# Substitutions in an antibody Fv against ribosomal protein bL21

The target is large ribosomal subunit protein bL21: MYAVFQSGGKQHRVAEGQIVRLEKLNVETGATIDFNEVLMVAAGDTFKVGAPFVEGGKVVAEVVAHGRGEKVTIVKFRRRKHHRKQAGHRQWFTEVKITGISA

The starting Fv, numbered sequentially along each chain (H: heavy, L: light, no prefix for the target): VH: QVQLVQSGAEVKKPGASVKVSCKASGYTFTYYDINWMRQAPGQGLEWMGWILPKLRITKYADKFQGRVTFTLDTSISTAYMELSRLRSDDTAVYYCARDYPQEVFAFGYWGQGTLVTVSS VL: DVVMTQSPLSLPVTLGQPASISCRSSQSRPYKYSPSDLHWYLQKPGQSPQLLIYKASERASGVPDRFSGSGSGTDFTLKISRVEAEDVGVYYCMQLYDELSTFGQGTKLEIK

Co-folded model of the target and the binder:
Amino acid sequence: MYAVFQSGGKQHRVAEGQIVRLEKLNVETGATIDFNEVLMVAAGDTFKVGAPFVEGGKVVAEVVAHGRGEKVTIVKFRRRKHHRKQAGHRQWFTEVKITGISA
Amino acid sequence: QVQLVQSGAEVKKPGASVKVSCKASGYTFTYYDINWMRQAPGQGLEWMGWILPKLRITKYADKFQGRVTFTLDTSISTAYMELSRLRSDDTAVYYCARDYPQEVFAFGYWGQGTLVTVSS
Amino acid sequence: DVVMTQSPLSLPVTLGQPASISCRSSQSRPYKYSPSDLHWYLQKPGQSPQLLIYKASERASGVPDRFSGSGSGTDFTLKISRVEAEDVGVYYCMQLYDELSTFGQGTKLEIK
Repeated sequence: MYAVFQSGGKQHRVAEGQIVRLEKLNVETGATIDFNEVLMVAAGDTFKVGAPFVEGGKVVAEVVAHGRGEKVTIVKFRRRKHHRKQAGHRQWFTEVKITGISA
Repeated sequence: QVQLVQSGAEVKKPGASVKVSCKASGYTFTYYDINWMRQAPGQGLEWMGWILPKLRITKYADKFQGRVTFTLDTSISTAYMELSRLRSDDTAVYYCARDYPQEVFAFGYWGQGTLVTVSS
Repeated sequence: DVVMTQSPLSLPVTLGQPASISCRSSQSRPYKYSPSDLHWYLQKPGQSPQLLIYKASERASGVPDRFSGSGSGTDFTLKISRVEAEDVGVYYCMQLYDELSTFGQGTKLEIK
């Protein structure tokens, strides 16, 4: 079974157990998130495509880290500590583990 | 039976492009993604990316971003990989693969491979 | 990016003896979750790769039970309890992380 869901304006194709980096979310490490913007779910011969989202489609994930350019173990979300700034580009992410897919 | 049958070997000059086809049979083509890999002579496998036929969305490995394009013709259940601005180090066998039924992203079915030779 | 490191790169084995291949991921993550994203492939001489083990330990259809996989976190092992002539080829581990698939360098198994 896999799903395609949208987060941060990007599409992610995922299966249960997969680790993915998403555009940063304000959710604490260890918390569970539901993603309801599901474009597609495929399970064996069952195949659901949203218009644009699958009705009742849900991807469940656990937040495992937040970071920038590398894995970071943090107890909770923080705003950037002091304005350490390079040429204006930061790649903050929230790393999640997919724990369930349903539709 | 699930089968992936690829186009024949090609010889190209540097700077040219190549388009490799992968014809699928034995399953519903739009249900599964197609992954592309390559293997330079005497070297290991390298993942290039995937295309999901149903939604026509793609993922490319960073190394190939900007040079590779995955396309489809769903009427004949065929996926294509086009690699542009070829260099001699693009000489490789190119493979398409489909996911294993019990575990997506595990490549359970492979095409026979297509040798692309890039030489002056 | 993830780098998958296999050891050894060359593995000569006497027929009927055991073999063991190690795969290490540069990806660091919580140990408690089995890496369902790690798979093993065999490429026999002159053939396309074939799926051997998926989810670190599950045998693909038709794979003999002399093949076993184990590991978690960053360290994974493929074992062959008794090597047969048909087992000759190059073994690759592969990890899916952050939507990217990354192969190890390969381990060439030969009968000595």

All structures and binding changes here are computed predictions, not laboratory measurements.

## H:D33F/L:Y97K

H:D33F/L:Y97K is predicted to bind worse than the starting design. In CDR-H1, H:D33 forms a salt bridge with R13; phenylalanine lies against R13 and Y2 but cannot pair with the charge. In CDR-L3, L:Y97 touches I19 and hydrogen-bonds to R21 and E95. Lysine makes a salt bridge with E95, but also brings a positive charge close to R21. Either electrostatic change could account for the loss.

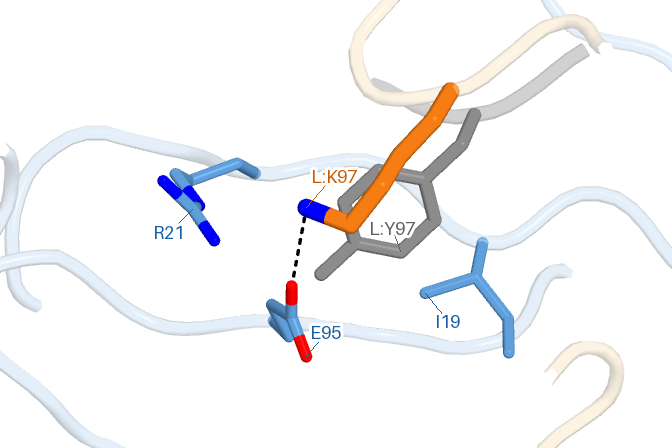
L:Y97K beside I19, R21 and E95, with the old side chain gray, the new one orange and target residues blue. Here and below, any dashes link polar atoms that lie close in one sampled model; the text follows the consensus of the predictions, so the two can differ.

## H:W50Q/H:D99K

H:W50Q/H:D99K scores far below the start. Both original residues engage R13, H:W50 of CDR-H2 with its ring and H:D99 of CDR-H3 through a salt bridge. The mutant cannot be placed reliably on the target, so its contacts are unknown. Removing an aromatic surface and reversing a neighbouring charge probably makes this site inhospitable to arginine.

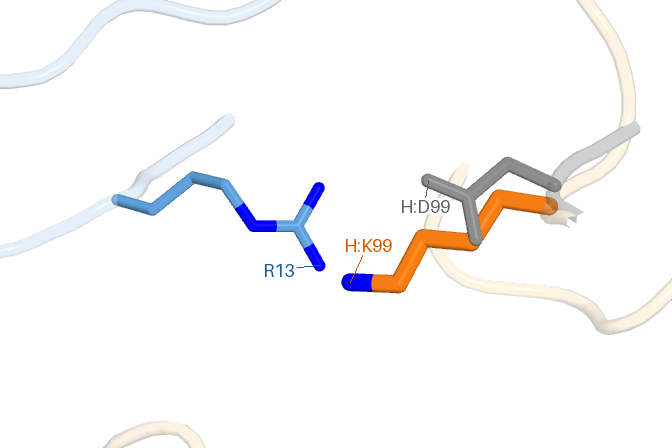
H:D99K near R13, with the mutant overlaid on the earlier pose.

## L:Y97I/L:E99N

L:Y97I/L:E99N leaves predicted binding about unchanged, and the start remains the running best. Isoleucine gives up the tyrosine's contacts with I19, R21 and E95. Asparagine exchanges the glutamate's contacts with H12 and V20 for a hydrogen bond to the R13 backbone. The pose shifts, breaking the backbone bond between L:D98 and I19 while bringing H:E103 against M1 and H:F105 against Y2. The new contacts may offset the lost ones.

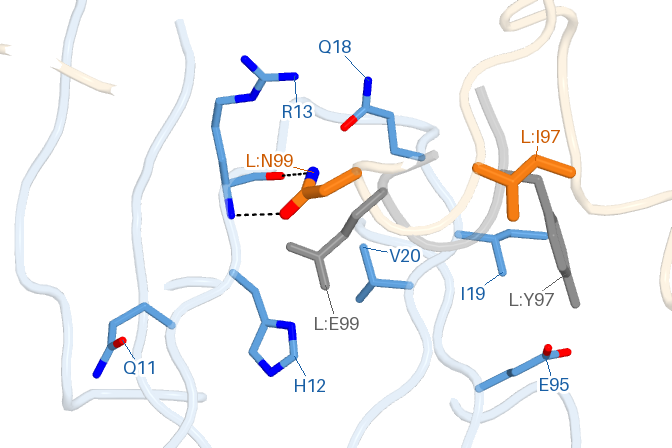
L:Y97I and L:E99N among H12, R13, I19, V20 and E95.

## L:K32I/L:L96W

L:K32I/L:L96W brings a predicted loss against the start. In CDR-L1, L:K32 has no stable partner, whereas isoleucine reaches I19. Tryptophan at L:96 keeps the leucine's contact with Q18 and adds V20. The interface appears to gain hydrophobic packing, so the contacts do not explain the result.

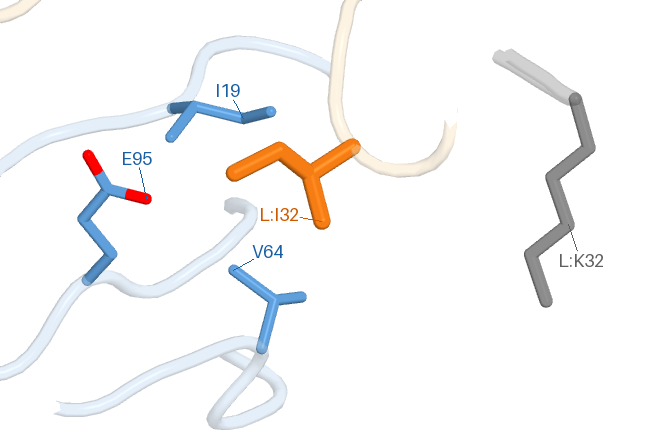
L:K32I with I19, V64 and E95, the earlier binder overlaid on the new pose.

## H:T30Y/H:W50H

H:T30Y/H:W50H is predicted to diminish binding sharply. In the start, H:T30 only grazes F47, while H:W50 rests against R13. No dependable binding geometry emerges for the mutant. Histidine offers arginine a smaller, less electron-rich ring than tryptophan does, and glutamine here also accompanies a large loss. That points toward H:W50, although neither mutant changes it alone.

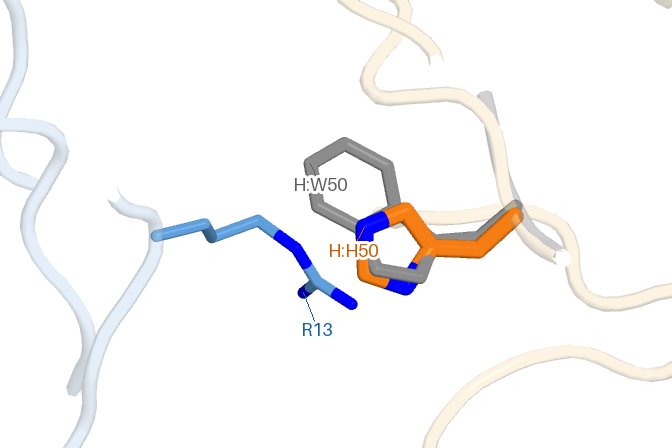
H:W50H next to R13, with the mutant superimposed on the earlier pose.

## H:L52P/L:S36A

H:L52P/L:S36A scores below the start. Proline in CDR-H2 loses the leucine's packing against Y2 and M40, and alanine in CDR-L1 loses the serine's faint contact with E16 and G17. The hydrogen bond between the H:Y31 backbone and Y2 also goes. New bonds from H:D33 to Y2 and from L:E99 to the R13 backbone apparently do not compensate.

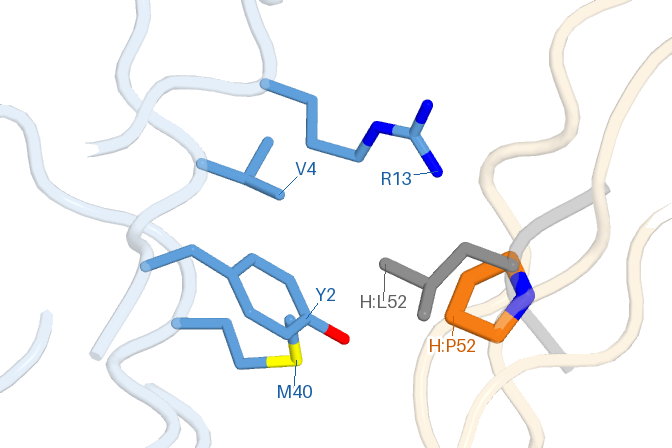
H:L52P with Y2, V4, R13 and M40.

## H:V104P/L:S36L

H:V104P/L:S36L is predicted to boost binding and becomes the running best. In CDR-H3, valine touches Y2 and A15, and proline retains only Y2. Leucine at L:36 makes no lasting contact, while H:Y32 gains a hydrogen bond to D45. Proline restricts the backbone and may hold the loop in a favourable shape, but the two substitutions' contributions cannot be separated.

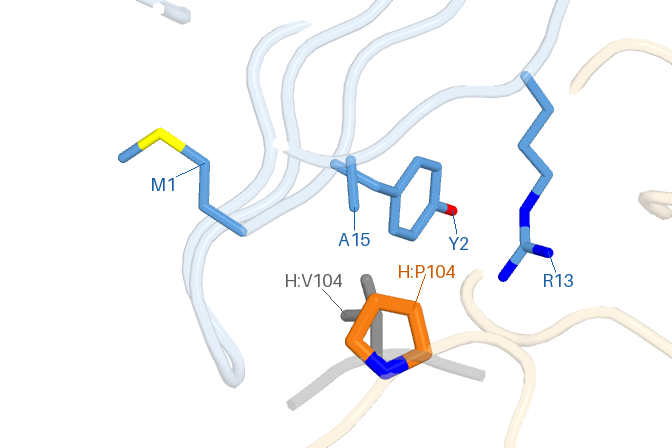
H:V104P with M1, Y2, R13 and A15.

## H:F105D/L:Y33W

Adding H:F105D/L:Y33W gives a large predicted loss. In the running best, H:F105 covers R13, V14, A15 and Q18, and L:Y33 lies against V64 and K97. The mutant's placement is too uncertain to interpret. Aspartate might seem a good partner for R13, but it removes a broad nonpolar surface and is costly to bury. The bulkier tryptophan could also contribute.

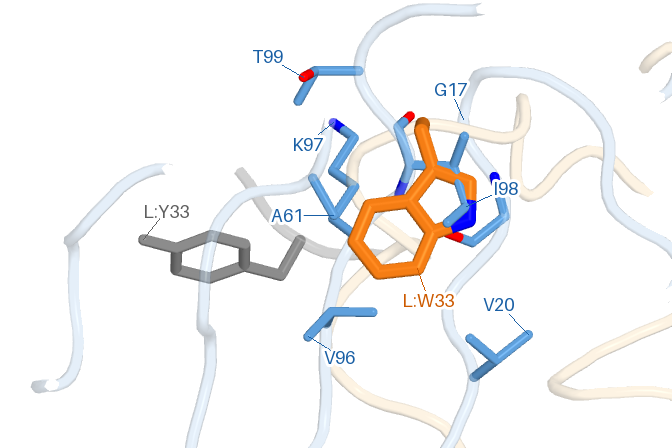
L:Y33W overlaid on the earlier pose, with target residues including G17, Q18, V20 and K97.

## L:Y97M/L:D98K

L:Y97M/L:D98K is predicted to bind far worse than the running best. Before the change, L:D98 pairs backbone to backbone with I19, lies against R21 and hydrogen-bonds to its backbone, while L:Y97 bonds to E95. The mutant has no trustworthy pose. Since isoleucine at L:97 is tolerated in an earlier pair, the likelier cause is lysine's positive charge beside R21.

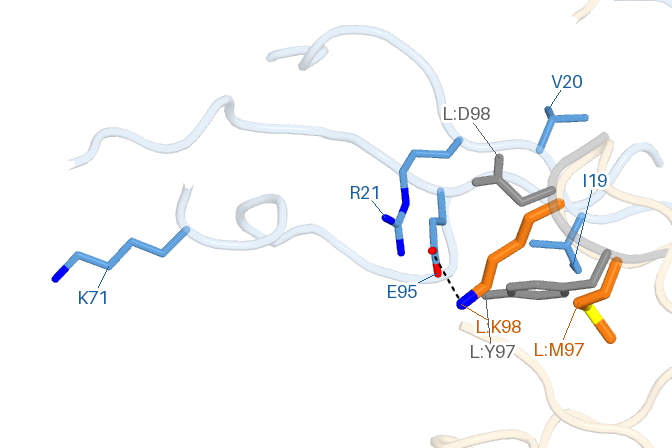
L:Y97M and L:D98K with I19, V20, R21, K71 and E95.

## H:L52V/L:D37F

H:L52V/L:D37F yields a predicted gain and is carried forward as the running best. H:L52 by now only brushes the target, and valine likewise skims Y2, R13 and M40. The clearer change is in CDR-L1, where L:D37 hardly reaches G17 and Q18 but phenylalanine settles against both. Glycine leaves its backbone exposed, which plausibly suits a flat ring.

Other contacts rearrange too, so the ring cannot take sole credit. H:D33 bonds to Y2 in place of H:Y31, which now touches D45, and H:K54 meets F47. H:Y32 lets go of D45, and H:F105 of Q18.

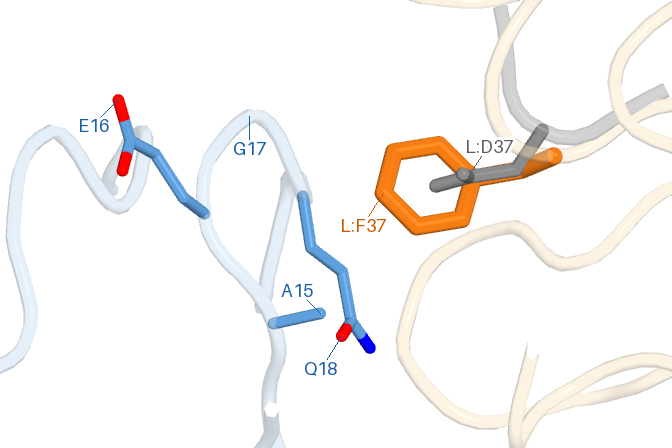
L:D37F alongside A15, E16, G17 and Q18.

## H:F105G/L:L96H

H:F105G/L:L96H scores far below the new running best. H:F105 spans Y2, R13, V14 and A15, whereas glycine keeps only marginal contact with R13, and neighbouring H:P104 loses its backbone hydrogen bond to that arginine. Histidine at L:96 turns a slight contact with Q18 into a hydrogen bond, and H:Q102 reaches G44. Neither seems to make up for the missing ring and a probably looser loop.

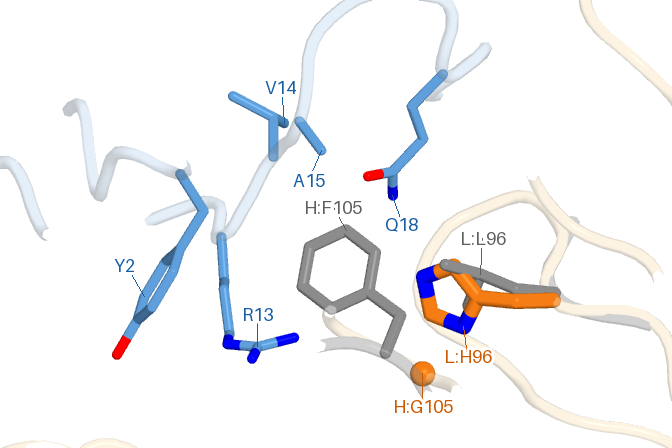
H:F105G and L:L96H with Y2, R13, V14, A15 and Q18.

## H:Y31N/L:L100S

H:Y31N/L:L100S scores about level with the running best and is not kept. Asparagine preserves the tyrosine's contact with F47 but loses D45, which picks up a hydrogen bond from H:Y32 instead. Neither leucine nor serine at L:100 engages the target consistently. A large ring at H:31 therefore looks dispensable.

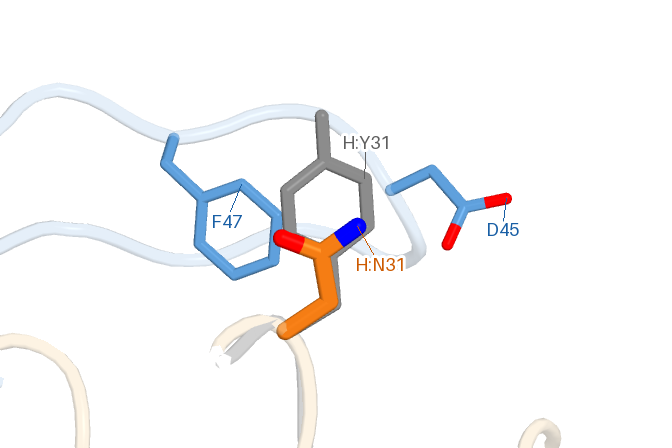
H:Y31N beside D45 and F47.

## L:F37H/L:D98G

A large predicted loss follows from L:F37H/L:D98G. Histidine keeps G17 and Q18, adds A15, and hydrogen-bonds to the backbone of E16 and Q18. Glycine retains the backbone pairing with I19 but loses the aspartate's hold on R21, and the bond from H:P104 to R13 also disappears. Together with the earlier lysine mutant, this suggests that the L:D98 side chain matters, though burying a polar histidine may carry its own cost.

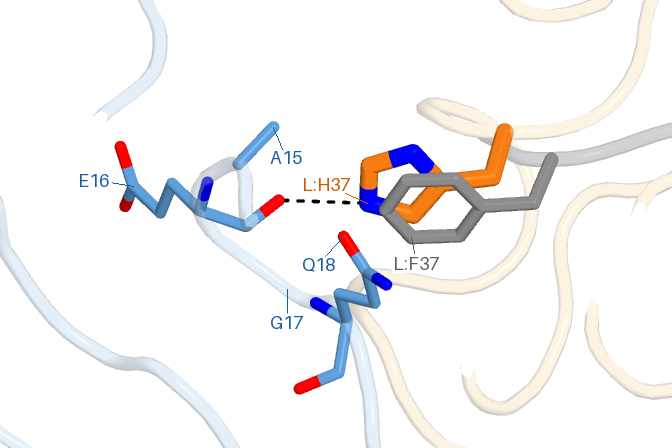
L:F37H with A15, E16, G17 and Q18.

## H:D33R/H:W50Q

H:D33R/H:W50Q is predicted to diminish binding greatly. In the running best, H:D33 bonds to Y2 and forms a salt bridge with R13, which also lies against H:W50. The mutant finds no convincing position on the target. As with H:W50Q/H:D99K, the likely trouble is that R13 loses its aromatic neighbour and faces a positive charge where an acid stood.

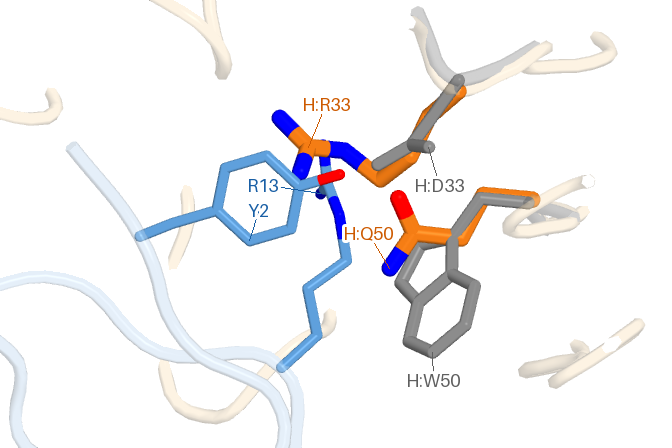
H:D33R and H:W50Q near Y2 and R13, overlaid on the earlier pose.

## H:F105L/L:Y33R

With H:F105L/L:Y33R, the Fv is predicted to bind worse. Leucine holds A15 but not the phenylalanine's other partners, Y2, R13 and V14. Arginine at L:33 keeps G17 and loses K97, perhaps through charge repulsion. The loss is milder than in the mutants with aspartate or glycine at H:105, consistent with leucine partly replacing the ring, although the accompanying substitutions differ.

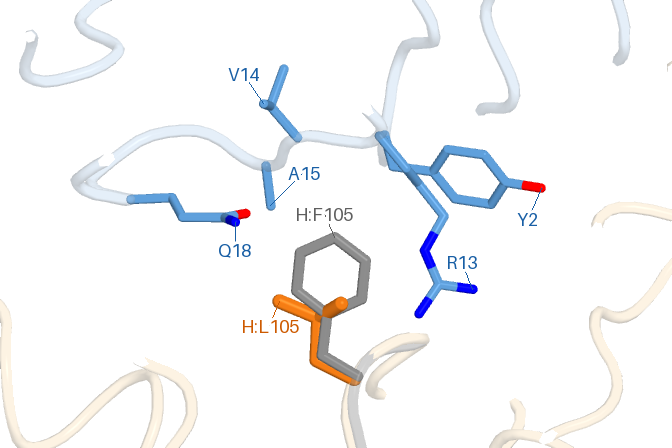
H:F105L among Y2, R13, V14, A15 and Q18.

## L:Y31F/L:L96V

L:Y31F/L:L96V scores below the running best. Phenylalanine meets I19 as the tyrosine does, valine stays at the fringe of Q18 like the leucine, and H:Y32 gains a hydrogen bond to D45. These contacts offer no clear reason why removing a hydroxyl and shortening an aliphatic side chain should be unfavourable.

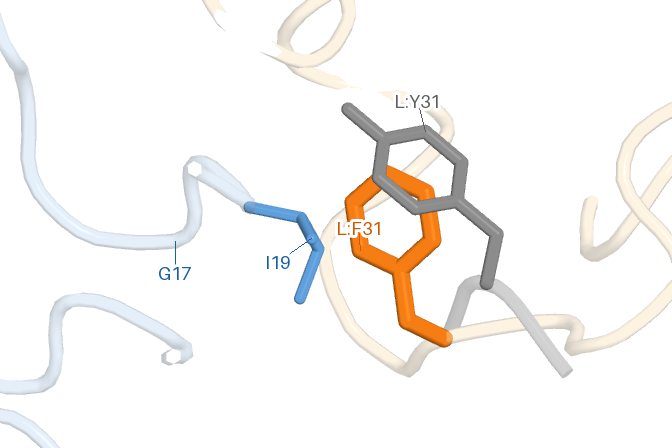
L:Y31F near G17 and I19.

## H:Y31S/L:L96I

H:Y31S/L:L96I makes essentially no difference to predicted binding, so the running best stands. Serine keeps the contact with F47, H:Y32 takes over D45, and H:V52 sits more firmly against M40. Isoleucine at L:96 only brushes Q18, as leucine does. Again a small polar residue seems sufficient at H:31.

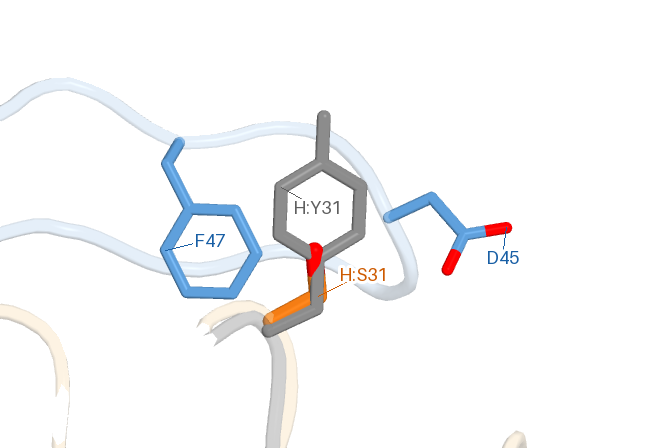
H:Y31S with D45 and F47.

## H:L52V/H:V104P/L:S36L/L:D37F

The overall best design carries H:L52V/H:V104P/L:S36L/L:D37F. It is predicted to bind far better than the start, with a confidently modelled interface.

Its sequence is: VH: QVQLVQSGAEVKKPGASVKVSCKASGYTFTYYDINWMRQAPGQGLEWMGWIVPKLRITKYADKFQGRVTFTLDTSISTAYMELSRLRSDDTAVYYCARDYPQEPFAFGYWGQGTLVTVSS VL: DVVMTQSPLSLPVTLGQPASISCRSSQSRPYKYSPLFLHWYLQKPGQSPQLLIYKASERASGVPDRFSGSGSGTDFTLKISRVEAEDVGVYYCMQLYDELSTFGQGTKLEIK

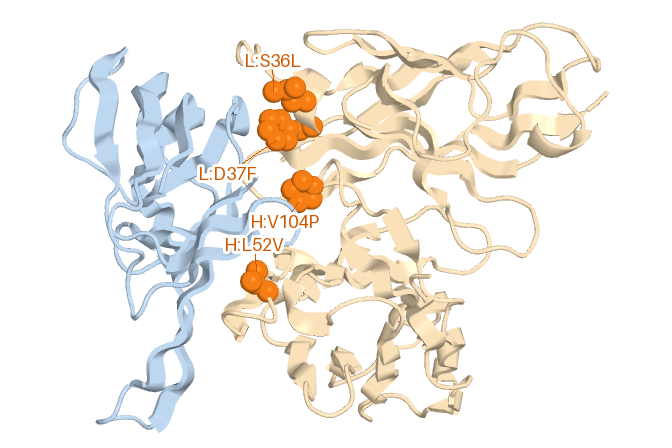
The final complex, with the target pale blue, the binder pale orange and side chains that differ from the start as orange spheres.

## What this target wants from a binder

The predictions favour an acidic and aromatic setting for R13: aspartates at H:33 and H:99, tryptophan at H:50, and phenylalanine at H:105, which also covers Y2, V14 and A15. Along the strand from I19 to R21, they favour aspartate at L:98. Nearby, L:Y97 bonds to E95 and L:E99 to H12, although that pair can be replaced when the pose adjusts. In CDR-H2, H:K54, H:L55 and H:I57 cover a largely nonpolar patch including V4, M40 and F47, but their importance is untested.

The predicted gains come with proline at H:104 against Y2 and phenylalanine at L:37 over G17 and Q18, accompanied by L:S36L and H:L52V respectively. Because every mutant changes two residues, each positional preference is an inference. The tyrosines at L:31 and L:33 appear worth keeping, while H:31 and L:100 accept smaller polar side chains.

The predictions argue against positive charges near R13 or R21, against shrinking or removing the rings at H:50 and H:105, and against stripping the side chain from L:98. Extra contacts alone are a poor guide, since several mutants add them and are still predicted to bind worse.